The target is a thymidine kinase from unclassified Bacillota.

Target sequence: MRSIFFISGVFDSGKTTRLIKIFNDLPMGEAEGFACVKIYNDQQDTVGYALRRLSTNEELMFIYDKRFYDDSFEGHFEYERFVFSKNALRYVSDVIDKALKEPIIKTVFLDEIGTLELNDLGFNDILRKMIRSDKNIYLCINDRHIDDISRKYGINQYHCI

Starting minibinder: ERSRIRRVDNVTLRYRLRRDARGDVTATLTVIYRTPDGKLYWKLRRIILRADEPPRTARVRFVLGGYVFEVEVDADDLTATVRIRPASAAELQ

Modelled complex:
């Protein structure tokens, strides 16, 4: 039986670090997923976030704070003070979709699950596919969203860690 | 519009050249580097080469993440020549 894990925390900026550590402790080649990593400028302002593919350690731009957005995204949408790359979301969906079909992949990781997914945006579609699969799943979720996310995606059994 | 990515070790340079209807060319250079502890840092440079003002080339040089970036933009060809090399001790000052 597969397991679903919520890597949760209200004040712990270390959720992504924990997700990466768990990924690195698994057998090589048996896991796939994405971490969401902050990007800083010289003044230590947060410029945005990159998606890091855990299996390759490659990054691509995902989110800009509007103050720093350089008009580099071919497709984008805005939510509050952020600009999101549609191409990055499609890339995540393509990679995860392939991983869900690969028998050697046992575990899938996804970072930054929250308000967007509750509004049918962001990773909503691929998250539904992940939940319907037989893979072990790790999700980084803010504590305040756990109940709403579990209800929305029909997650009846999960482990908070 | 022309876009390219160059990677050297812990450093990624993305540049984008766009010509508008008036012939003005904007070159946007974005550099991201990763520290050993996994932090990502970003710096942006933007150059505008106007259609009615020579020269139609520009050269940008900067140091980031231990590397020197030398970028030459040609607005007529809509091309960029990029060289990336380790910075010397003097260049890191």
């Amino acid at each position: 039986m597969r397991s679903i894990f919520f890597i949760s925390g209200v004040f712990d900026s270390g959720k992504t670090t924990r997700l990466i550590k768990i990924f690195n402790d698994l057998p090589m080649g048996e896991a796939e997923g994405f971490a969401c990593v902050k990007i800083y400028n010289d003044q230590q302002d947060t410029v945005g976030y990159a998606l890091r593919r855990l299996s390759t350690n490659e990054e691509l731009m995902f989110i800009y704070d509007k103050r720093f957005y350089d008009d580099s995204f071919e497709g984008h949408f805005e939510y509050e003070r952020f600009v999101f790359s549609k191409n990055a979301l499609r890339y995540v969906s393509d990679v995860i979709d392939k991983a869900l079909k690969e028998p050697i992949i046992k575990t899938v990781f996804l970072d930054e699950i929250g308000t967007l997914e509750l509004n049918d945006l962001g990773f909503n579609d691929i998250l539904r596919k992940m939940i319907r699969s037989d893979k072990n799943i790790y999700l980084c979720i803010n504590d305040r969203h756990i109940d709403d996310i579990s209800r929305k995606y029909g997650i009846n059994q999960y482990h908070c860690i | 519009e022309r876009s390219r990515i160059r990677r050297v070790d812990n450093v990624t340079l993305r540049y984008r050249l766009r010509r508008d209807a008036r012939g003005d060319v904007t070159a946007t250079l974005t550099v991201i580097y990763r520290t050993p502890d996994g932090k990502l840092y970003w710096k942006l440079r933007r150059i505008i080469l106007r259609a009615d003002e020579p020269p139609r080339t520009a050269r940008v040089r900067f140091v980031l993440g231990g590397y020197v970036f030398e970028v030459e933009v040609d607005a007529d060809d809509l091309t960029a020549t990029v060289r990336i090399r380790p910075a010397s001790a003097a260049e890191l000052q």

Every structure and every change in binding described here is a prediction, not a measurement.

## Variant 1: R7Y and L40A

The R7Y, L40A variant is likely to bind the target far less avidly than the running best, which for now is the starting design. It has no reliably modelled pose, so only the old contacts offer clues.

The binder's Arg7, in its first strand, only grazes the target's Glu59. Leu40, in the fourth strand, nestles against the target's Val37, Ile39 and Glu59 while its backbone hydrogen-bonds to that of Tyr40. Alanine would leave much of that space empty, making L40A the likelier culprit, though the edits come as a pair. Neither is kept.

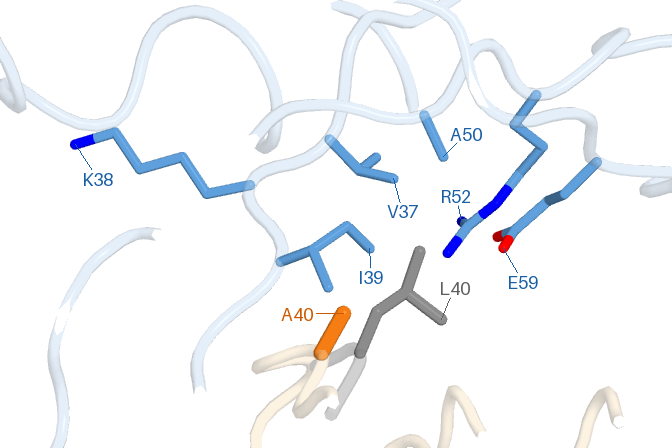
L40A near the target's Val37, Ile39 and Glu59, with the old side chain in gray, the new one in orange and target residues in blue. Dashes in these pictures mark polar contacts in a single prediction; only those that persist from model to model count as bonds in the text.

## Variant 2: E1M, T26S and V63E

Together, E1M, T26S and V63E make predicted binding much weaker, and no dependable placement on the target emerges.

The binder's Glu1, Thr26 and Val63 have no lasting hold on the target to begin with, so the contacts don't explain this. One possibility is that V63E unsettles the binder's own fold by putting a charge in place of a hydrophobic residue in the fifth strand. The starting design stays.

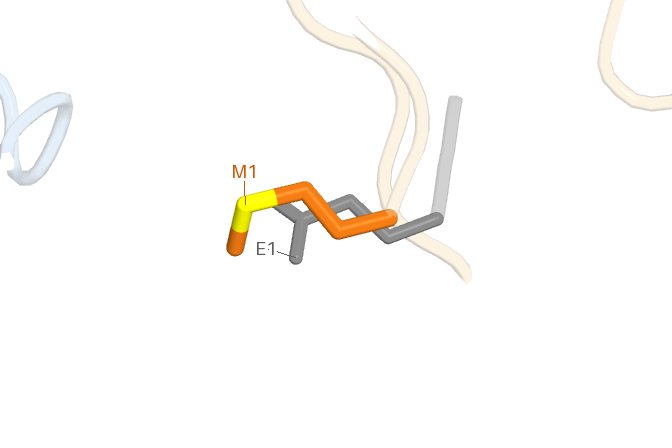
E1M, with no target residue close enough to be drawn.

## Variant 3: R7H and R14Q

The thing to know about R7H with R14Q is that the pair greatly strengthens the predicted interaction with the target.

Where Arg7 skimmed the target's Glu59, His7 rests against Glu58. In the binder's second strand, Arg14 lay against the target's Ser72, but Gln14 meets Leu60 and hydrogen-bonds to the backbone of Met61. A neutral amide is well suited to an exposed strand edge, and two shorter side chains may let the binder sit closer.

The pose shifts as well. The binder's Ile5 reaches the target's Leu60, and Ser3 hydrogen-bonds to Glu74, although this brings the binder's Glu1 near that same negative charge. Hydrogen bonds from the binder's Arg16 and Thr30 to the target's Asp70, and from Gly38 to Arg52, are given up. Both edits carry forward in the new running best.

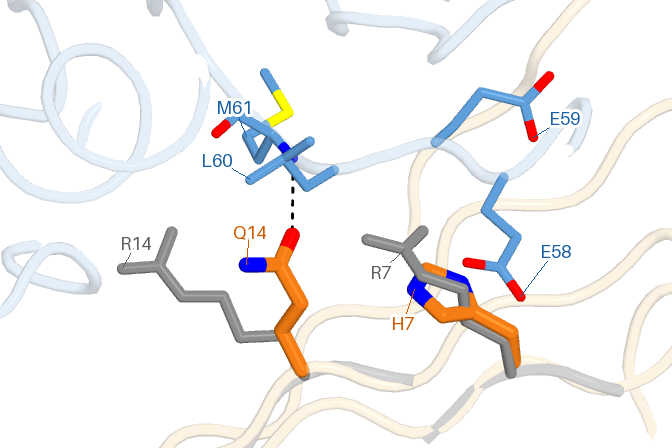
R14Q and R7H beside the target's Glu58, Glu59, Leu60 and Met61, with the old binder laid onto the new pose.

## Variant 4: S3D and L44I

If this binder is edited by S3D and L44I, it is expected to bind the target about as strongly as before.

In the binder's N-terminal loop, Asp3 trades serine's hydrogen bond with the target's Glu74 for a snug, hydrogen-bonded contact with Asn87. It also puts a negative charge beside Glu74, so gain and cost may cancel. In the fourth strand, Ile44 leans on the target's Asp70 just as leucine did. Neither edit is adopted.

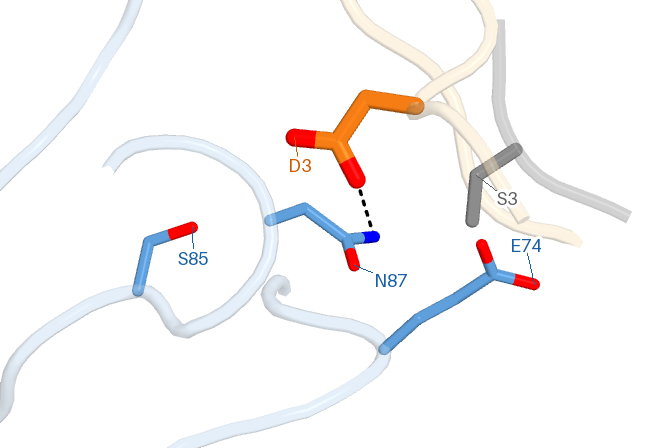
S3D near the target's Glu74, Ser85 and Asn87, with the old binder laid onto the new pose.

## Variant 5: S3Q, Q14K and L40M

The S3Q, Q14K, L40M variant is likely to bind far less avidly than the running best, and its position on the target is uncertain.

Three working contacts are disturbed at once. Glutamine may be too long to reproduce Ser3's bond to the target's Glu74. Lysine removes the Gln14 amide beside the target's Met61 and restores a long, positive side chain there. Methionine is hydrophobic but lacks the branched shape that Leu40 presents to the target's Val37 and Ile39. Any of these could matter, and all are dropped.

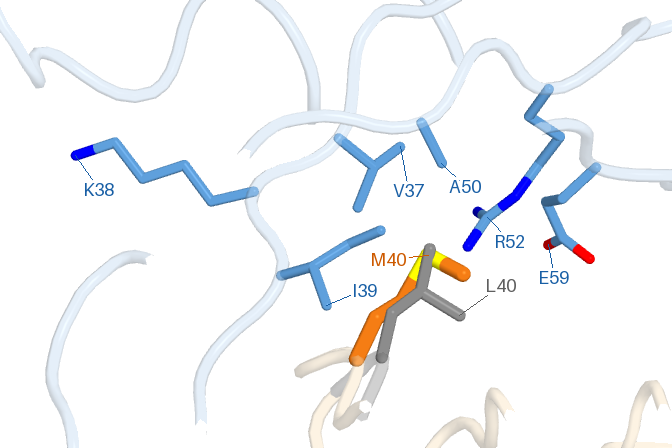
L40M among the target's Val37, Ile39, Ala50 and Glu59.

## Variant 6: R16N and L40D

R16N and L40D make computed binding much weaker, again without a trustworthy pose.

The binder's Arg16 stretches from the second strand to a target loop, hydrogen-bonding to the backbones of Asp71 and Phe73 and lying along Phe73 and Glu74. Asparagine probably cannot span that distance. Asp40, meanwhile, would place a negative charge against the target's hydrophobic Val37 and Ile39 and next to its acidic Glu59. Alanine, methionine and aspartate at binder position 40 all accompany large predicted losses, which suggests that leucine matters, though none is tested alone. The running best stands.

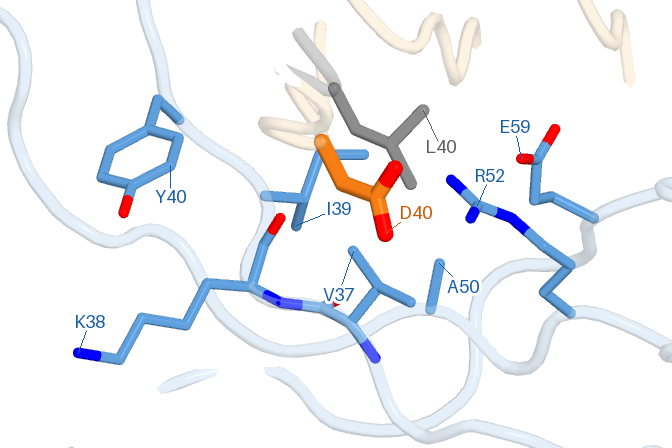
L40D near the target's Val37, Ile39, Tyr40 and Glu59, with the variant laid onto the earlier design's pose.

## Variant 7: Y33H and R46E

The thing to know about Y33H with R46E is that it weakens the modelled interaction with the target.

The binder's Arg46, in the fourth strand, forms a salt bridge with the target's Asp70 and hydrogen-bonds to its backbone. Glu46 does neither, as might be expected of an acid facing an acidic loop. In the third strand, His33 loses the faint contact that tyrosine had with the target's Asp42, and the binder's Tyr41 slips off Asn41 and Gln44. New contacts from the binder's Arg16, Arg18 and Thr30 to the Asp70–Ser72 stretch apparently do not compensate. The edits are set aside.

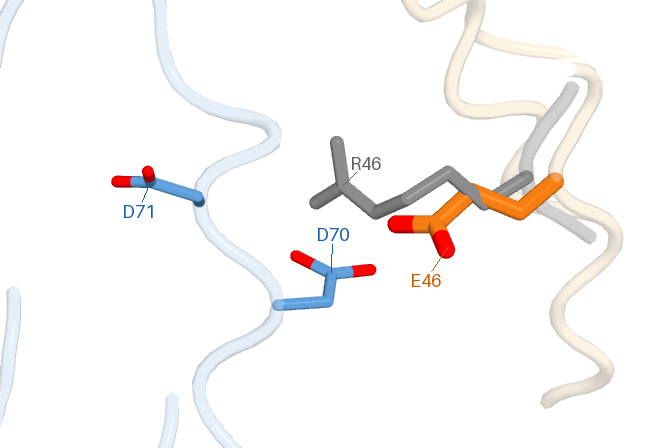
R46E by the target's Asp70 and Asp71.

## Variant 8: S3G and Q14L

With S3G and Q14L, this binder is predicted to bind the target much less strongly.

Each edit removes a hydrogen bond. Gly3 has no hydroxyl to offer the target's Glu74. Leu14 still touches the target's Leu60 but cannot bond to the Met61 backbone through its side chain, hinting that hydrophobic contact alone is not enough here. The binder's Arg16 gains a bond to the target's Ser72 backbone but leaves Phe73, while Thr28 lets go of Ser72 and Lys39 of Gln44. Ser3 and Gln14 remain.

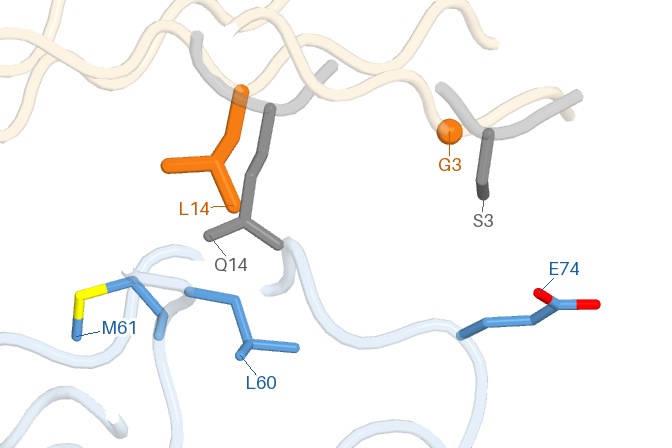
Q14L and S3G with the target's Leu60, Met61 and Glu74.

## Variant 9: E1S and T28I

The E1S, T28I variant is likely to bind the target more avidly than the running best.

At the binder's N-terminus, Glu1 sat uncomfortably near the target's Glu74. Ser1 replaces that repulsion with a hydrogen bond. In the third strand, Thr28 touched only the target's Ser72, whereas the larger Ile28 covers Asp71 too and keeps the beta-branched shape that strands favor. Both changes plausibly help, and both join the running best.

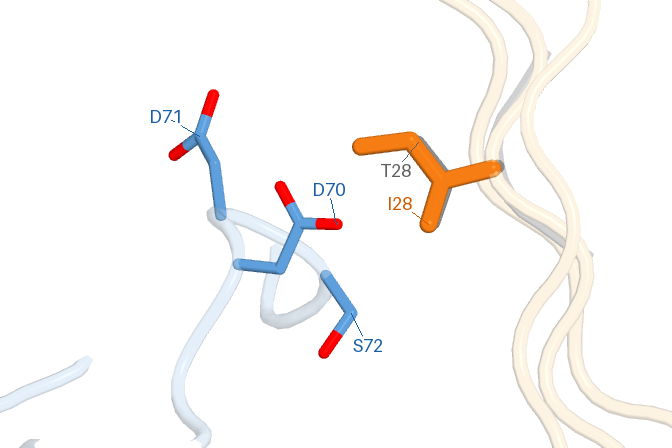
T28I beside the target's Asp70, Asp71 and Ser72.

## Variant 10: R18E and R34V

R18E and R34V make predicted binding much weaker.

Two salt bridges disappear. The binder's Arg18, in the second strand, paired with the target's Asp71, and Glu18 finds no stable partner. Arg34, in the third strand, paired with the target's Glu59 and hydrogen-bonded to the Asn57 backbone, while Val34 merely brushes Glu59. Relief from the target's nearby positive Arg52 seems small compensation. The binder's Ile32 picks up Glu59, but His7 loses a bond to its backbone, and Arg16 and Ile28 lose interactions with Asp71. Both arginines stay.

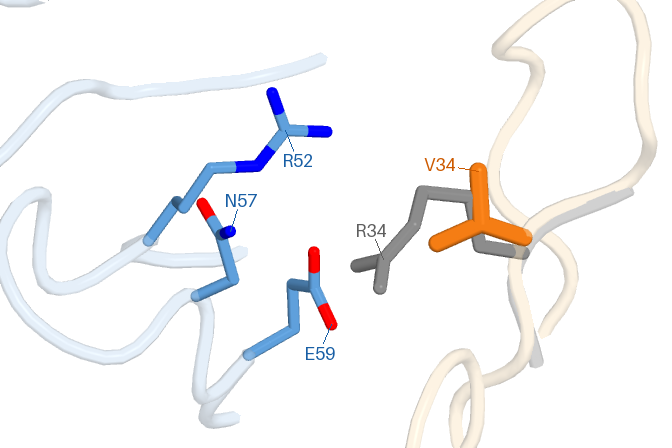
R34V near the target's Arg52, Asn57 and Glu59.

## Variant 11: I5R, T12S and R34L

The thing to know about I5R, T12S and R34L is that together they sharply weaken the computed interaction.

Arg5, in the binder's first strand, gains a salt bridge with the target's Glu58 but abandons isoleucine's hydrophobic contact with Leu60. Ser12, in the second strand, loses threonine's hydrogen bond to the target's Glu59 backbone, and the binder's His7 loses its own. Leu34 makes only glancing contact with the target's Arg52, forfeiting arginine's links to Asn57 and Glu59. One new charge pair apparently cannot repay so many losses around Glu59, and nothing carries forward.

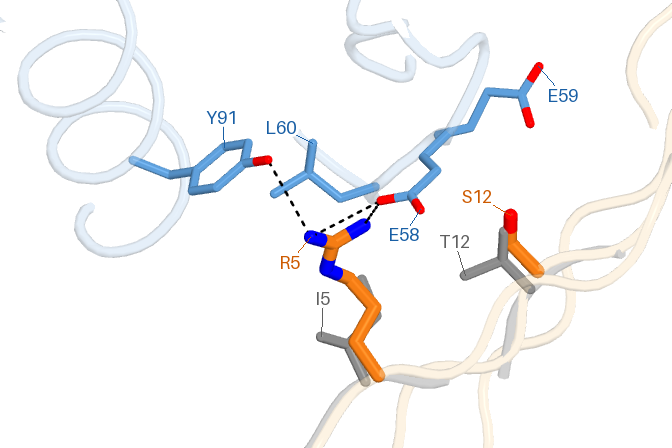
I5R and T12S near the target's Glu58, Glu59, Leu60 and Tyr91.

## Variant 12: S3T, R16Y and W42V

If this binder is edited by S3T, R16Y and W42V, it is expected to bind the target more strongly.

Thr3 keeps the hydrogen bond to the target's Glu74, adds another through its own backbone, and reaches Asn87 without aspartate's charge. The binder's Ser1 now bonds to Asn87 too, and the backbone of Arg2 to Glu74. Tyr16 gives up arginine's links to the target's Asp71 but still lies along Phe73 and Glu74 and bonds to the Phe73 backbone.

In the fourth strand, Trp42 touched the target's Ile39, Asn41, Val47 and Tyr64, hydrogen-bonding to the last. Val42 touches just Ile39 and Met61 and preserves the backbone pairing with Tyr40. Elsewhere, the binder's Tyr33 gains a bond to the target's Asp42, His7 and Thr12 lose theirs to the Glu59 backbone, and Ile28 leaves Asp71. The better-anchored N-terminus may outweigh the losses, but no edit can be credited alone. All three enter the running best.

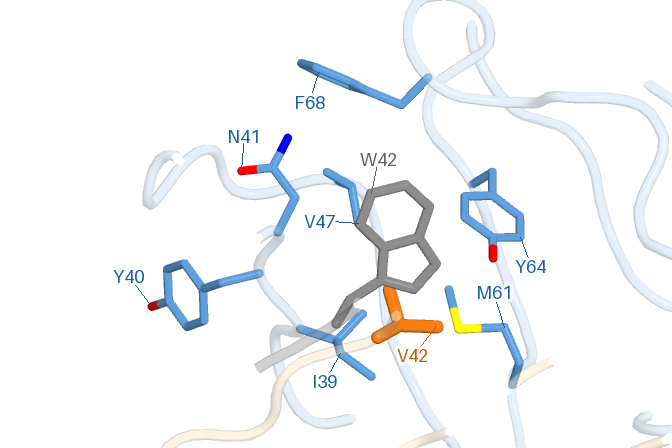
W42V with the target's Ile39, Tyr40, Val47, Met61 and Tyr64.

## Variant 13: R34L and R46D

The R34L, R46D variant is likely to bind far less avidly than the running best, and it settles into no convincing pose.

Leucine cannot supply Arg34's bonds to the target's Asn57 and Glu59. Aspartate removes Arg46's salt bridge with the target's Asp70 and its bonds to the Asp70 and Asp71 backbones, and probably repels that loop. This fits the earlier predicted losses when either arginine is replaced. Both edits are discarded.

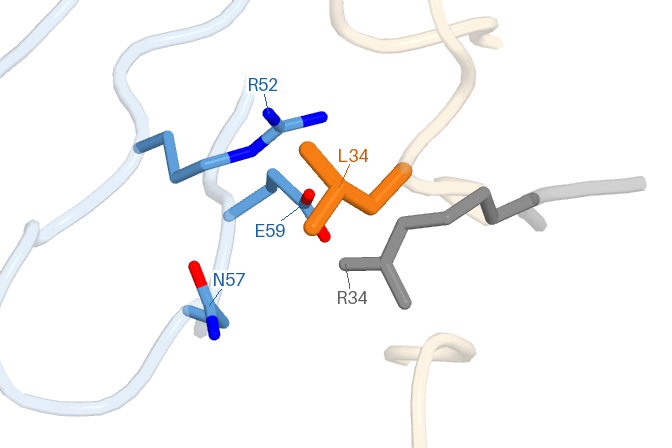
R34L near the target's Arg52, Asn57 and Glu59, with the variant laid onto the earlier design's pose.

## Variant 14: Q14E, R18Y and R46L

Q14E, R18Y and R46L make modelled binding much weaker and leave the binder's placement unresolved.

Replacing Arg18 and Arg46 strips away the binder's salt bridges to the target's Asp71 and Asp70. Glu14 has glutamine's shape but cannot donate a hydrogen bond, which may matter at the target's Met61 backbone. All three edits also make the binder more negative against an acidic surface. The running best is unchanged.

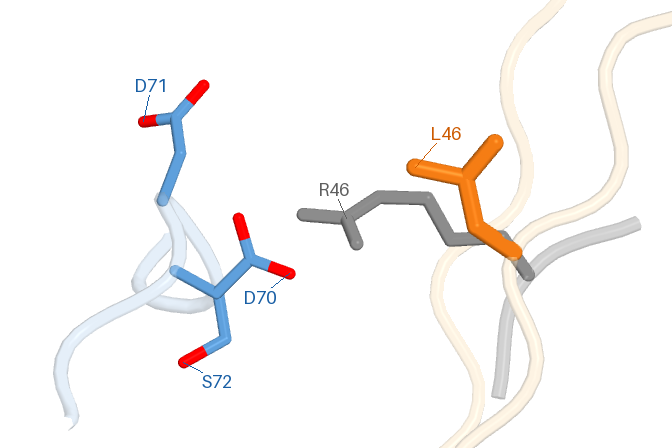
R46L by the target's Asp70, Asp71 and Ser72, with the variant laid onto the earlier design's pose.

## Variant 15: I32T and L44F

The thing to know about I32T with L44F is that it weakens the predicted interaction with the target.

The binder's Ile32, in the third strand, spans the target's hydrophobic Ile39, Leu60 and Met61. The smaller, polar Thr32 reaches only Ile39. Phe44 meets the same target residues as leucine, Asp70 and Ser72, and the binder's Thr12 regains contact with Glu59. The uncovered hydrophobic patch is the likelier cause, though phenylalanine's bulk could contribute. Neither edit is kept.

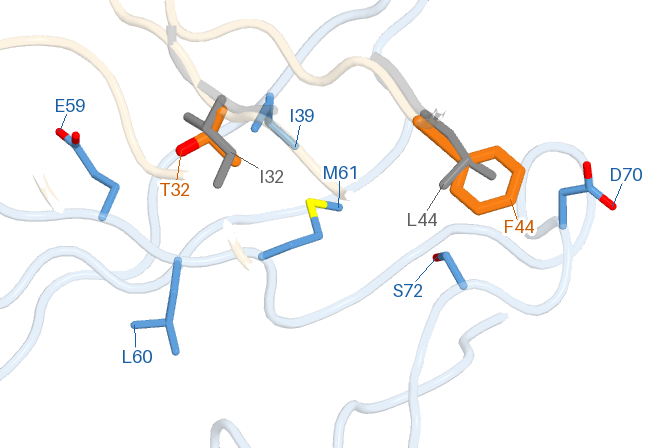
I32T and L44F with the target's Ile39, Leu60, Met61, Asp70 and Ser72.

## What this target wants

The best design overall is variant 12, carrying E1S, S3T, R7H, R14Q, R16Y, T28I and W42V. It is predicted to bind far better than the start, with a confidently modelled interface.

Final sequence: SRTRIRHVDNVTLQYYLRRDARGDVTAILTVIYRTPDGKLYVKLRRIILRADEPPRTARVRFVLGGYVFEVEVDADDLTATVRIRPASAAELQ

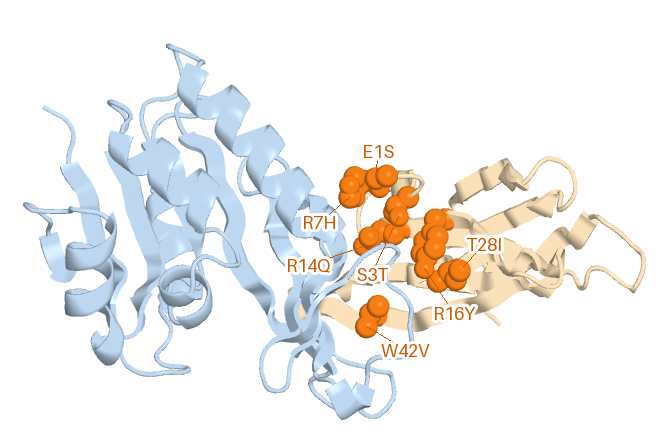
The final complex, with the target in pale blue, the binder in pale orange and side chains that differ from the start as orange spheres.

The predictions favor a hydrophobic center, although every edit was judged alongside others. The binder's Leu40 and Val42 pair their backbones with the target's Tyr40 and, with Ile32 and Ile5, cover Val37, Ile39, Leu60 and Met61. Binder position 14 does best with glutamine, whose neutral amide can reach the Met61 backbone, with His7 nearby against Glu58.

Around that center, they favor arginines at binder positions 18, 34 and 46, facing the target's Asp71, Glu59 and Asp70. Small hydroxyl side chains at positions 1 and 3 suit the target's Glu74 and Asn87, while Tyr16 and Ile28 fit along its Ser72–Glu74 stretch.

The predictions argue against replacing the binder's Leu40, making position 32 smaller and polar, giving up those three arginines, or pointing acidic side chains at the target's Asp70 and Asp71.